The target is a MerR family transcriptional regulator from Pseudomonadota.

Target sequence: MKINQLSKLTNVLSKTIRYYEDVGLLPKASRNSNGYREYRSSDVDNLIFIRRCRELQIPLEKIKILIQVQTDTSSSCSEVDLLIKQQLENVRETINELSLLEKTLHTLAKSCSNDIVGECEILKNLKQ

Starting binder sequence: SPAAEAYAILQIEDEEKMAFEAIDFAESLFPASDTGDDNDDEEYEAYKNLIESLIAIWRELRQ

Backbone model:
């Protein structure tokens, strides 16, 4: 598929796809007979994965390793296992932080619901 | 403002987080191309140079 189709399927700008190739997050695309970049369905999966990793604040160098593990079935099991365990711990920490944030927001929402309609104390403080 | 966003990116302590924020900043300034053939190399080079200039300034500020 062409870069604009990949861009639409993944919601990643074509310039960003090209930049990911230049920095080594994606393999260099092949060229078709017309000289255009040609992409595969695995590139769709990789771009979606990169977006998820960025949302979790996973460092670029770890994203590169994780992508290569997904595409290389002959990688060392011990290195892959350690990296995956580290990323699972990071994801679990993020889930815990989001759970604490949810509880804080729920408590704040209850404070607003205890106020008279239209006079939420929290909204007043935010509006300053 | 773009200048305020650039200053905020330069304050980020983690180099790799800063680099991803620089990518997001560049995306906001260089909207999607409608070309199916990917031929706008001048616009791409401006996009890339913006990101790499921010990273270079960030590194220089920490020397």
């Amino acid at each position: 598929m062409k870069i604009n189709q990949l861009s639409k399927l993944t919601n990643v700008l074509s310039k960003t796809i090209r930049y990911y190739e230049d920095v080594g997050l994606l393999p260099k695309a092949s060229r078709n007979s017309n000289g255009y970049r040609e992409y595969r369905s695995s590139d769709v999966d990789n771009l979606i994965f990169i977006r998820r990793c960025r949302e979790l604040q996973i460092p670029l160098e770890k994203i590169k390793i994780l992508i290569q593990v997904q595409t290389d079935t002959s990688s060392s099991c011990s290195e892959v296992d350690l990296l995956i365990k580290q990323q699972l711990e990071n994801v679990r920490e993020t889930i815990n932080e989001l759970s604490l944030l949810e509880k804080t927001l729920h408590t704040l929402a209850k404070s607003c619901s205890n106020d008279i309609v239209g006079e939420c104390e929290i909204l007043k403080n935010l509006k300053q | 403002s773009p200048a305020a966003e650039a200053y905020a990116i330069l304050q980020i302590e983690d180099e790799e987080k800063m680099a991803f924020e620089a990518i997001d900043f560049a995306e906001s300034l260089f909207p999607a191309s409608d070309t199916g053939d990917d031929n706008d190399d001048e616009e791409y080079e401006a996009y890339k140079n913006l990101i790499e200039s921010l990273i270079a300034i960030w590194r220089e500020l920490r020397q």

All structures and binding outcomes described here are computed predictions, not measurements.

## Design 1: Tyr47Met

Tyr47, in the binder's third helix, rests against target Lys15, Thr16 and Tyr19 and hydrogen-bonds to Thr16. The predicted consequence of Tyr47Met is weakened binding, so the starting sequence stays. The variant cannot be placed reliably on the target, but a flexible methionine is probably a poor substitute for a broad, rigid ring.

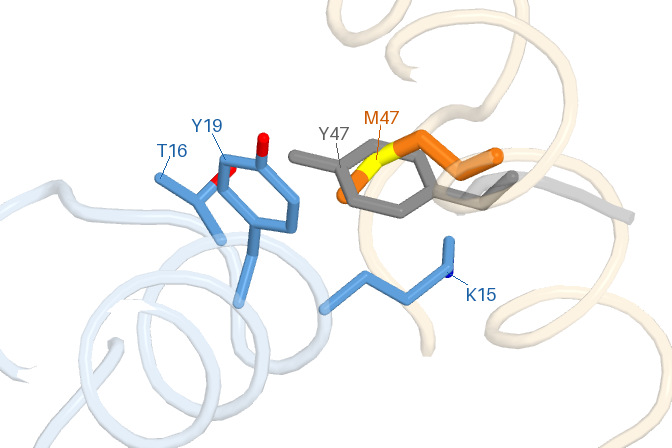
Tyr47Met, with the old side chain in gray, the new one in orange, and target Lys15, Thr16 and Tyr19 in blue. The close-ups each come from a single predicted structure, whose polar contacts are dashed; the text goes by what most predictions agree on, which may be fewer bonds.

## Design 2: Phe30Ala

Phe30, in the binder's second helix, lies against target Lys15. In the modelled complex, the Phe30Ala variant binds about as favorably as the starting design. Alanine only grazes target Leu13 and Lys15, which suggests that this ring contributes little. The replacement is not carried forward.

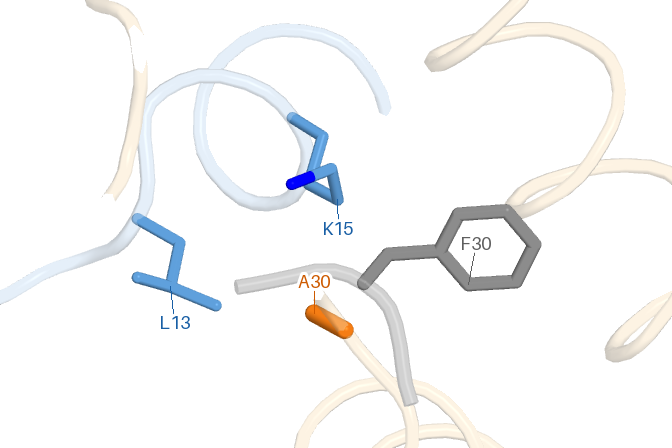
Phe30Ala beside target Leu13 and Lys15.

## Design 3: Asp41His

Asp41, in the binder's third helix, forms a salt bridge with target Arg18. Predicted affinity after Asp41His is reduced, and aspartate stays. The new contacts are uncertain, but a mostly neutral histidine would lack the negative charge that pairs with arginine.

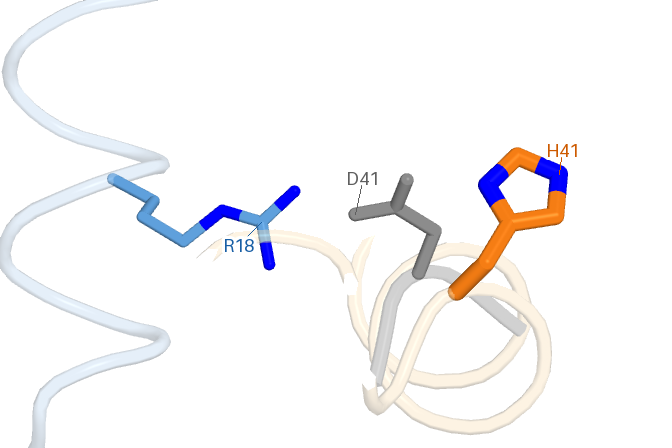
Asp41His near target Arg18, with the variant overlaid on the earlier design's pose.

## Design 4: Lys17Gln/Asp41Phe

Binder Lys17, in the second helix, has no consistent target contact, while Asp41 pairs with target Arg18. The sequence containing Lys17Gln/Asp41Phe is expected to bind more loosely than the starting design and is set aside. No dependable structure emerges. Losing the salt bridge would explain both results at position 41, although Lys17Gln may also contribute.

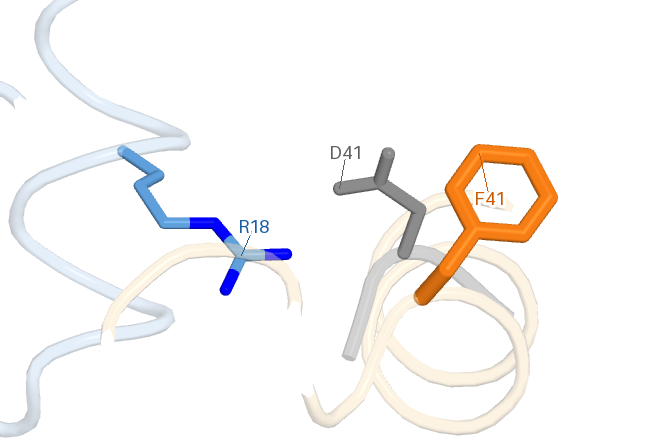
Asp41Phe beside target Arg18.

## Design 5: Ile23Leu

Ile23, in the binder's second helix, touches target Tyr19. The predicted consequence of Ile23Leu is strengthened binding, making this the best design so far.

Leucine keeps that contact and also reaches target Arg54 and Leu60. It branches farther from the backbone than isoleucine, which may let the same hydrophobic bulk fit this patch better. Nearby, binder Glu16 gains a salt bridge with target Lys62 and loses a hydrogen bond to the Leu60 backbone. Binder Phe20 shifts from target Leu60 and Ile63 to Gln57 and Ile58.

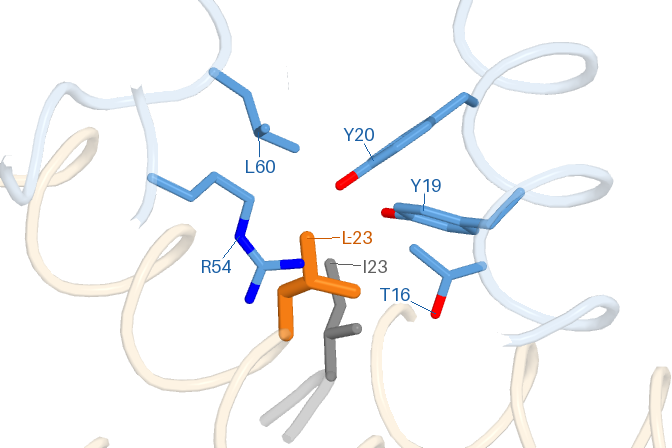
Ile23Leu among target Thr16, Tyr19, Tyr20, Arg54 and Leu60.

## Design 6: Ala32Leu/Asp38Ile/Lys48Val

Binder Ala32 only brushes target Leu13. Asp38, in the binder's loop, forms salt bridges with target Arg31 and Arg37, touches Tyr36 and hydrogen-bonds to the Arg37 backbone. Binder Lys48 lies against target Tyr19 and pairs with Asp22.

As modelled, the Ala32Leu/Asp38Ile/Lys48Val variant binds far less favorably than the best design so far and is dropped. Its placement is unclear. Exchanging charged partners for hydrocarbon is a plausible cause, but no single replacement can be blamed.

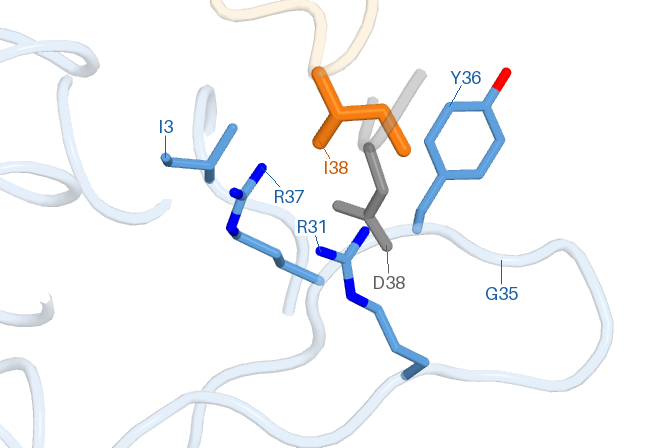
Asp38Ile with target Ile3, Arg31, Gly35, Tyr36 and Arg37.

## Design 7: Phe20Ser/Glu27Asp/Asp40Leu

Binder Phe20 contacts target Arg54, Gln57 and Ile58. Glu27, on the same binder helix, touches target Leu13, hydrogen-bonds to Thr16 and forms a salt bridge with Arg54. Binder Asp40, in the loop, skims target Arg18.

Predicted affinity after Phe20Ser/Glu27Asp/Asp40Leu is greatly reduced, and none is kept. The complex is too uncertain to interpret, though shortening neighboring side chains that both meet target Arg54 could loosen the second helix's hold.

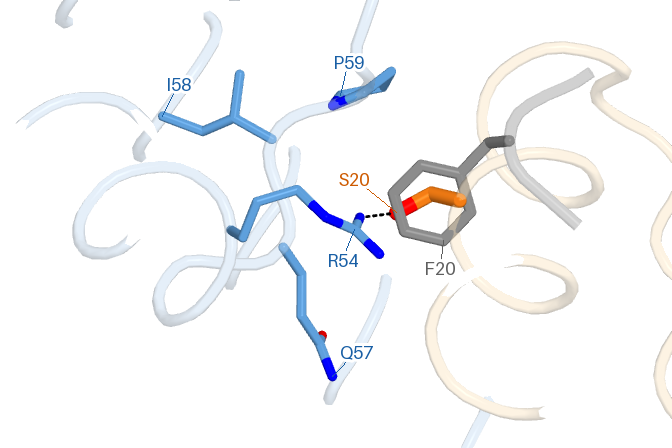
Phe20Ser beside target Arg54, Gln57, Ile58 and Pro59.

## Design 8: Asp37Tyr/Tyr47Gln

Binder Asp37, in the loop, hardly reaches target Ile3, whereas binder Tyr47 covers target Lys15, Thr16 and Tyr19. The sequence containing Asp37Tyr/Tyr47Gln is predicted to bind much more loosely than the best design so far and is discarded. Its contacts cannot be assigned. Glutamine can hydrogen-bond but has no ring, so lost packing is a likely factor, with the effect of Asp37Tyr unknown.

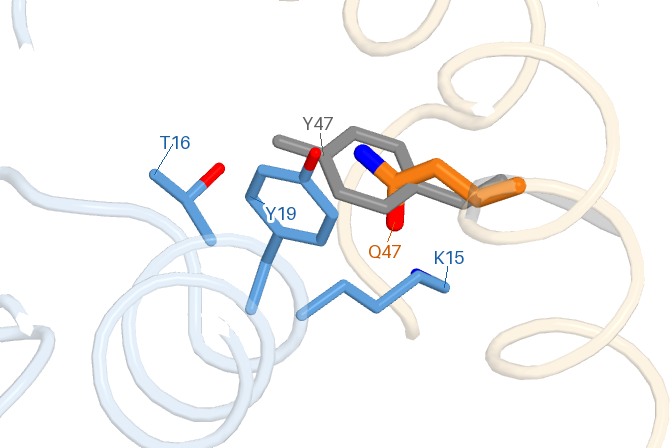
Tyr47Gln facing target Lys15, Thr16 and Tyr19.

## Design 9: Ser33Gln/Tyr47Glu

Binder Ser33 makes only glancing contact with target Lys15, one of the residues beneath the binder's Tyr47 ring. The computed consequence of Ser33Gln/Tyr47Glu is sharply weakened binding, so design 5 remains the best design so far. There is no trustworthy geometry to inspect. Glutamate might seem suited to a nearby lysine, but in this pair of replacements its charge apparently does not make up for the ring.

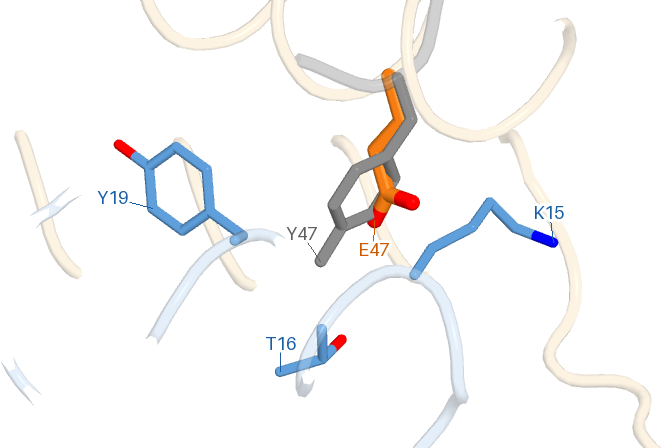
Tyr47Glu overlaid on the earlier design's pose, with target Lys15, Thr16 and Tyr19.

## Design 10: Asp24Asn/Tyr47Phe

Binder Asp24, in the second helix, forms a salt bridge with target Arg54, and binder Tyr47 hydrogen-bonds to target Thr16. In the modelled complex, the Asp24Asn/Tyr47Phe variant binds more favorably than the best design so far, and both replacements are carried forward.

Asn24 now meets target Arg54 through a hydrogen bond. Phe47 loses the bond to Thr16 but still covers target Lys15, Thr16 and Tyr19, suggesting that the ring matters more than its hydroxyl. This comparison alone cannot say which replacement brings the gain.

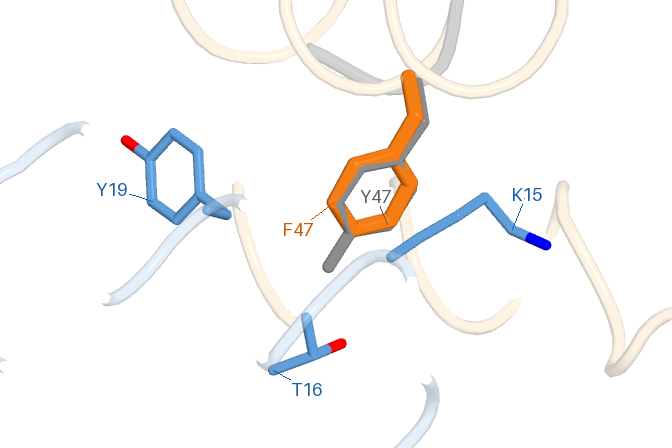
Tyr47Phe against target Lys15, Thr16 and Tyr19.

## Design 11: Phe47Tyr

Phe47Tyr returns the hydroxyl to the binder ring that lies on target Lys15, Thr16 and Tyr19, leaving Asn24 in place. Predicted affinity is essentially unchanged, and Phe47 stays.

The hydrogen bond to target Thr16 reappears without evident benefit, perhaps because it only replaces bonds to water. This points to Asp24Asn as the source of the previous gain, although the contacts do not explain why a neutral amide is preferred to a salt bridge.

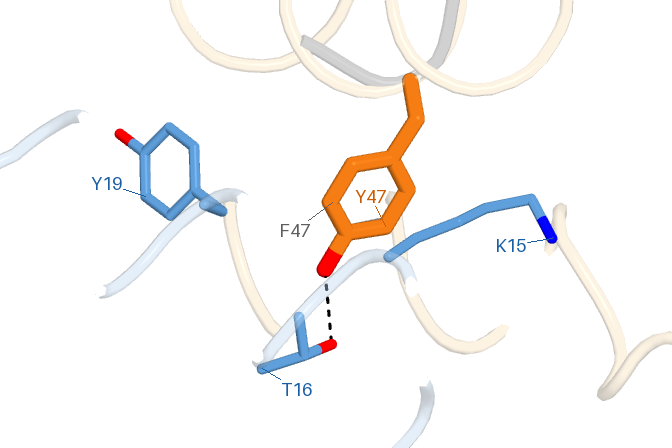
Phe47Tyr against target Lys15, Thr16 and Tyr19.

## Design 12: Glu27Asp/Gly36Asn/Phe47Met

Binder Glu27 links target Leu13, Thr16 and Arg54, loop residue Gly36 just reaches target Asn4, and Phe47 sits on target Lys15, Thr16 and Tyr19. The sequence containing Glu27Asp/Gly36Asn/Phe47Met is expected to bind far more loosely than the best design so far and is not kept. Its arrangement on the target is unresolved. Methionine at position 47 is unfavorable alone in design 1, so it probably accounts for some of the loss.

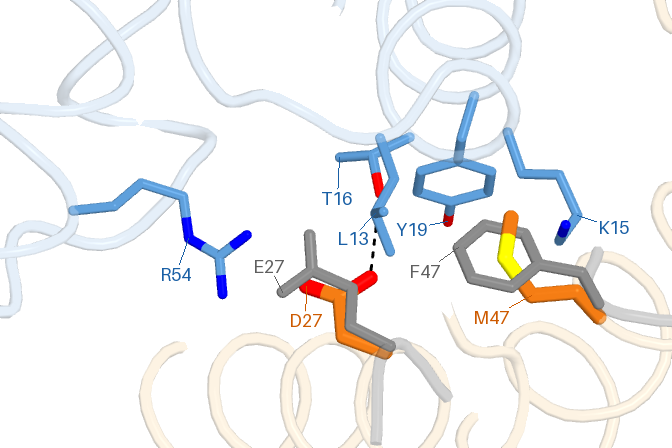
Glu27Asp and Phe47Met with target Leu13, Lys15, Thr16, Tyr19 and Arg54.

## Design 13: Ala19Lys/Phe20Asn/Glu27Asp

In the binder's second helix, Ala19 makes no lasting target contact, while Phe20 and Glu27 both meet target Arg54. The predicted consequence of Ala19Lys/Phe20Asn/Glu27Asp is much weaker binding, and the design is set aside. No reliable contacts can be read. Glu27Asp is shared with designs 7 and 12, which makes it a suspect without isolating it.

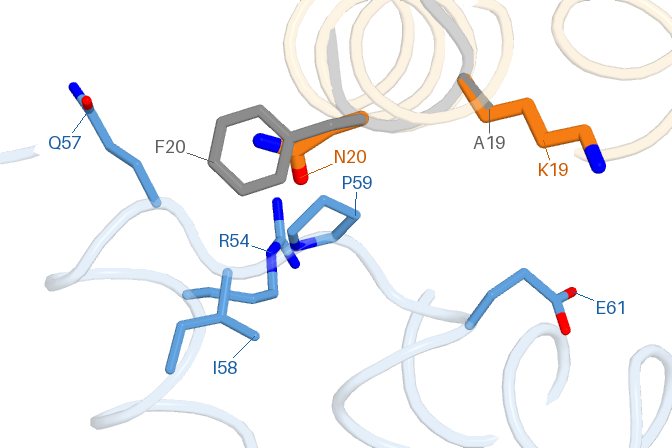
Phe20Asn and Ala19Lys overlaid on the earlier design's pose, near target Arg54, Gln57, Ile58, Pro59 and Glu61.

## Design 14: Glu27Asp

Glu27Asp keeps the negative charge but removes a methylene group from the binder side chain that spans target Leu13, Thr16 and Arg54. As modelled, this variant binds far less favorably than the best design so far, so glutamate stays.

Although the variant's position is uncertain, aspartate is probably too short to reach Thr16 and Arg54 together. This replacement could suffice to explain designs 7, 12 and 13, which therefore say little about their other replacements.

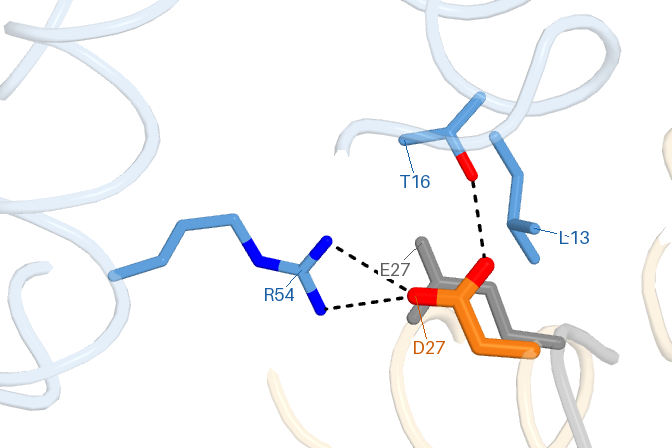
Glu27Asp with target Leu13, Thr16 and Arg54.

## Design 15: Phe20Gln/Pro31Ala/Glu43Gly

Binder Phe20 rests on target Arg54, Gln57 and Ile58. The backbone of binder Pro31 hydrogen-bonds to target Lys15, with which binder Glu43 forms a salt bridge. Predicted affinity after Phe20Gln/Pro31Ala/Glu43Gly is improved, and all three are carried forward.

Gln20 and Gly43 touch the target only lightly, while Ala31 settles against target Leu13. In the binder's loop, Asp34 gains contact with target Ser14 and hydrogen-bonds to it and to the Lys15 backbone. Removing a proline from the second helix may let the adjoining loop seat more closely, but the credit belongs to the group.

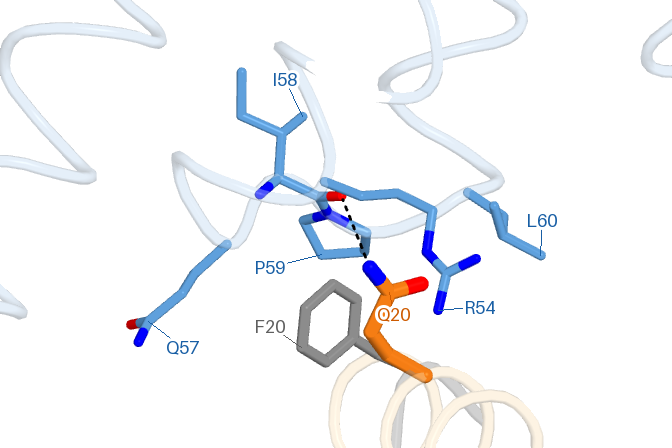
Phe20Gln near target Arg54, Gln57, Ile58, Pro59 and Leu60.

## Design 16: Tyr44Thr/Ile51Met

Tyr44, in the binder's third helix, lies across target Lys15, Arg18, Tyr19 and Asp22, hydrogen-bonding to Asp22 and to the backbone of Arg18 and Tyr19. Binder Ile51 touches target Tyr19. The sequence containing Tyr44Thr/Ile51Met is predicted to bind much more loosely than the best design so far and is dropped.

Met51 still meets Tyr19, but Thr44 holds only Arg18, through packing and a hydrogen bond. Binder Glu16, Phe47 and Lys48 also lose their respective contacts with target Lys62, Thr16 and Tyr19. The missing tyrosine is the likelier cause, though neither replacement is tested alone.

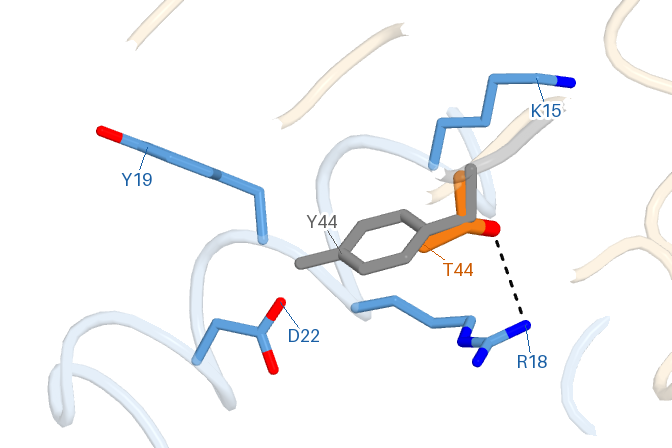
Tyr44Thr beside target Lys15, Arg18, Tyr19 and Asp22.

## What the predictions favor

Design 15 is the best overall, with far better predicted binding than the start. It carries Phe20Gln/Ile23Leu/Asp24Asn/Pro31Ala/Glu43Gly/Tyr47Phe.

Final binder sequence: SPAAEAYAILQIEDEEKMAQEALNFAESLFAASDTGDDNDDEGYEAFKNLIESLIAIWRELRQ

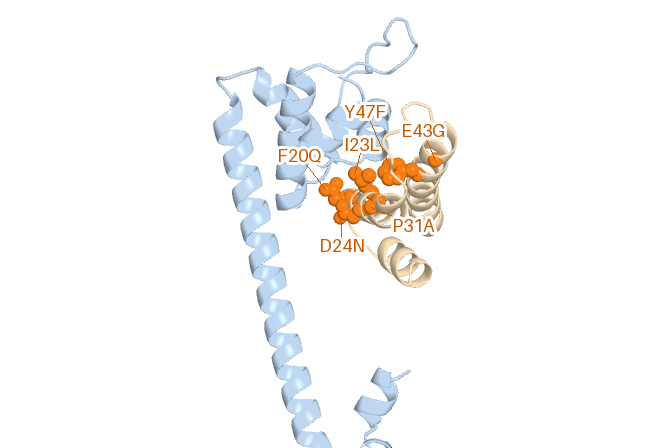
The final complex, with the target in pale blue, the binder in pale orange and side chains that differ from the start as orange spheres.

The predictions favor a binder that covers the target helix around Lys15 and Tyr19 with aromatic rings: phenylalanine or tyrosine at position 47, and probably tyrosine at 44. Toward target Arg54, they prefer leucine at binder position 23, asparagine at 24 and the full reach of glutamate at 27.

Complementary charges surround this core, with binder Asp41 facing target Arg18, Asp38 facing Arg31 and Arg37, Lys48 facing Asp22, and Glu16 facing Lys62. Of these, only Asp41 is tested alone. Binder Asp34 adds hydrogen bonds at target Ser14 and Lys15. The ring at binder position 30 appears dispensable, and Gln20, Ala31 and Gly43 are favored as a set.

The replacements to avoid are those that remove the ring at 47, shorten Glu27 or take the charge from Asp41. Combined replacements also argue, less directly, against a small residue at 44 and hydrophobic ones at 38 and 48.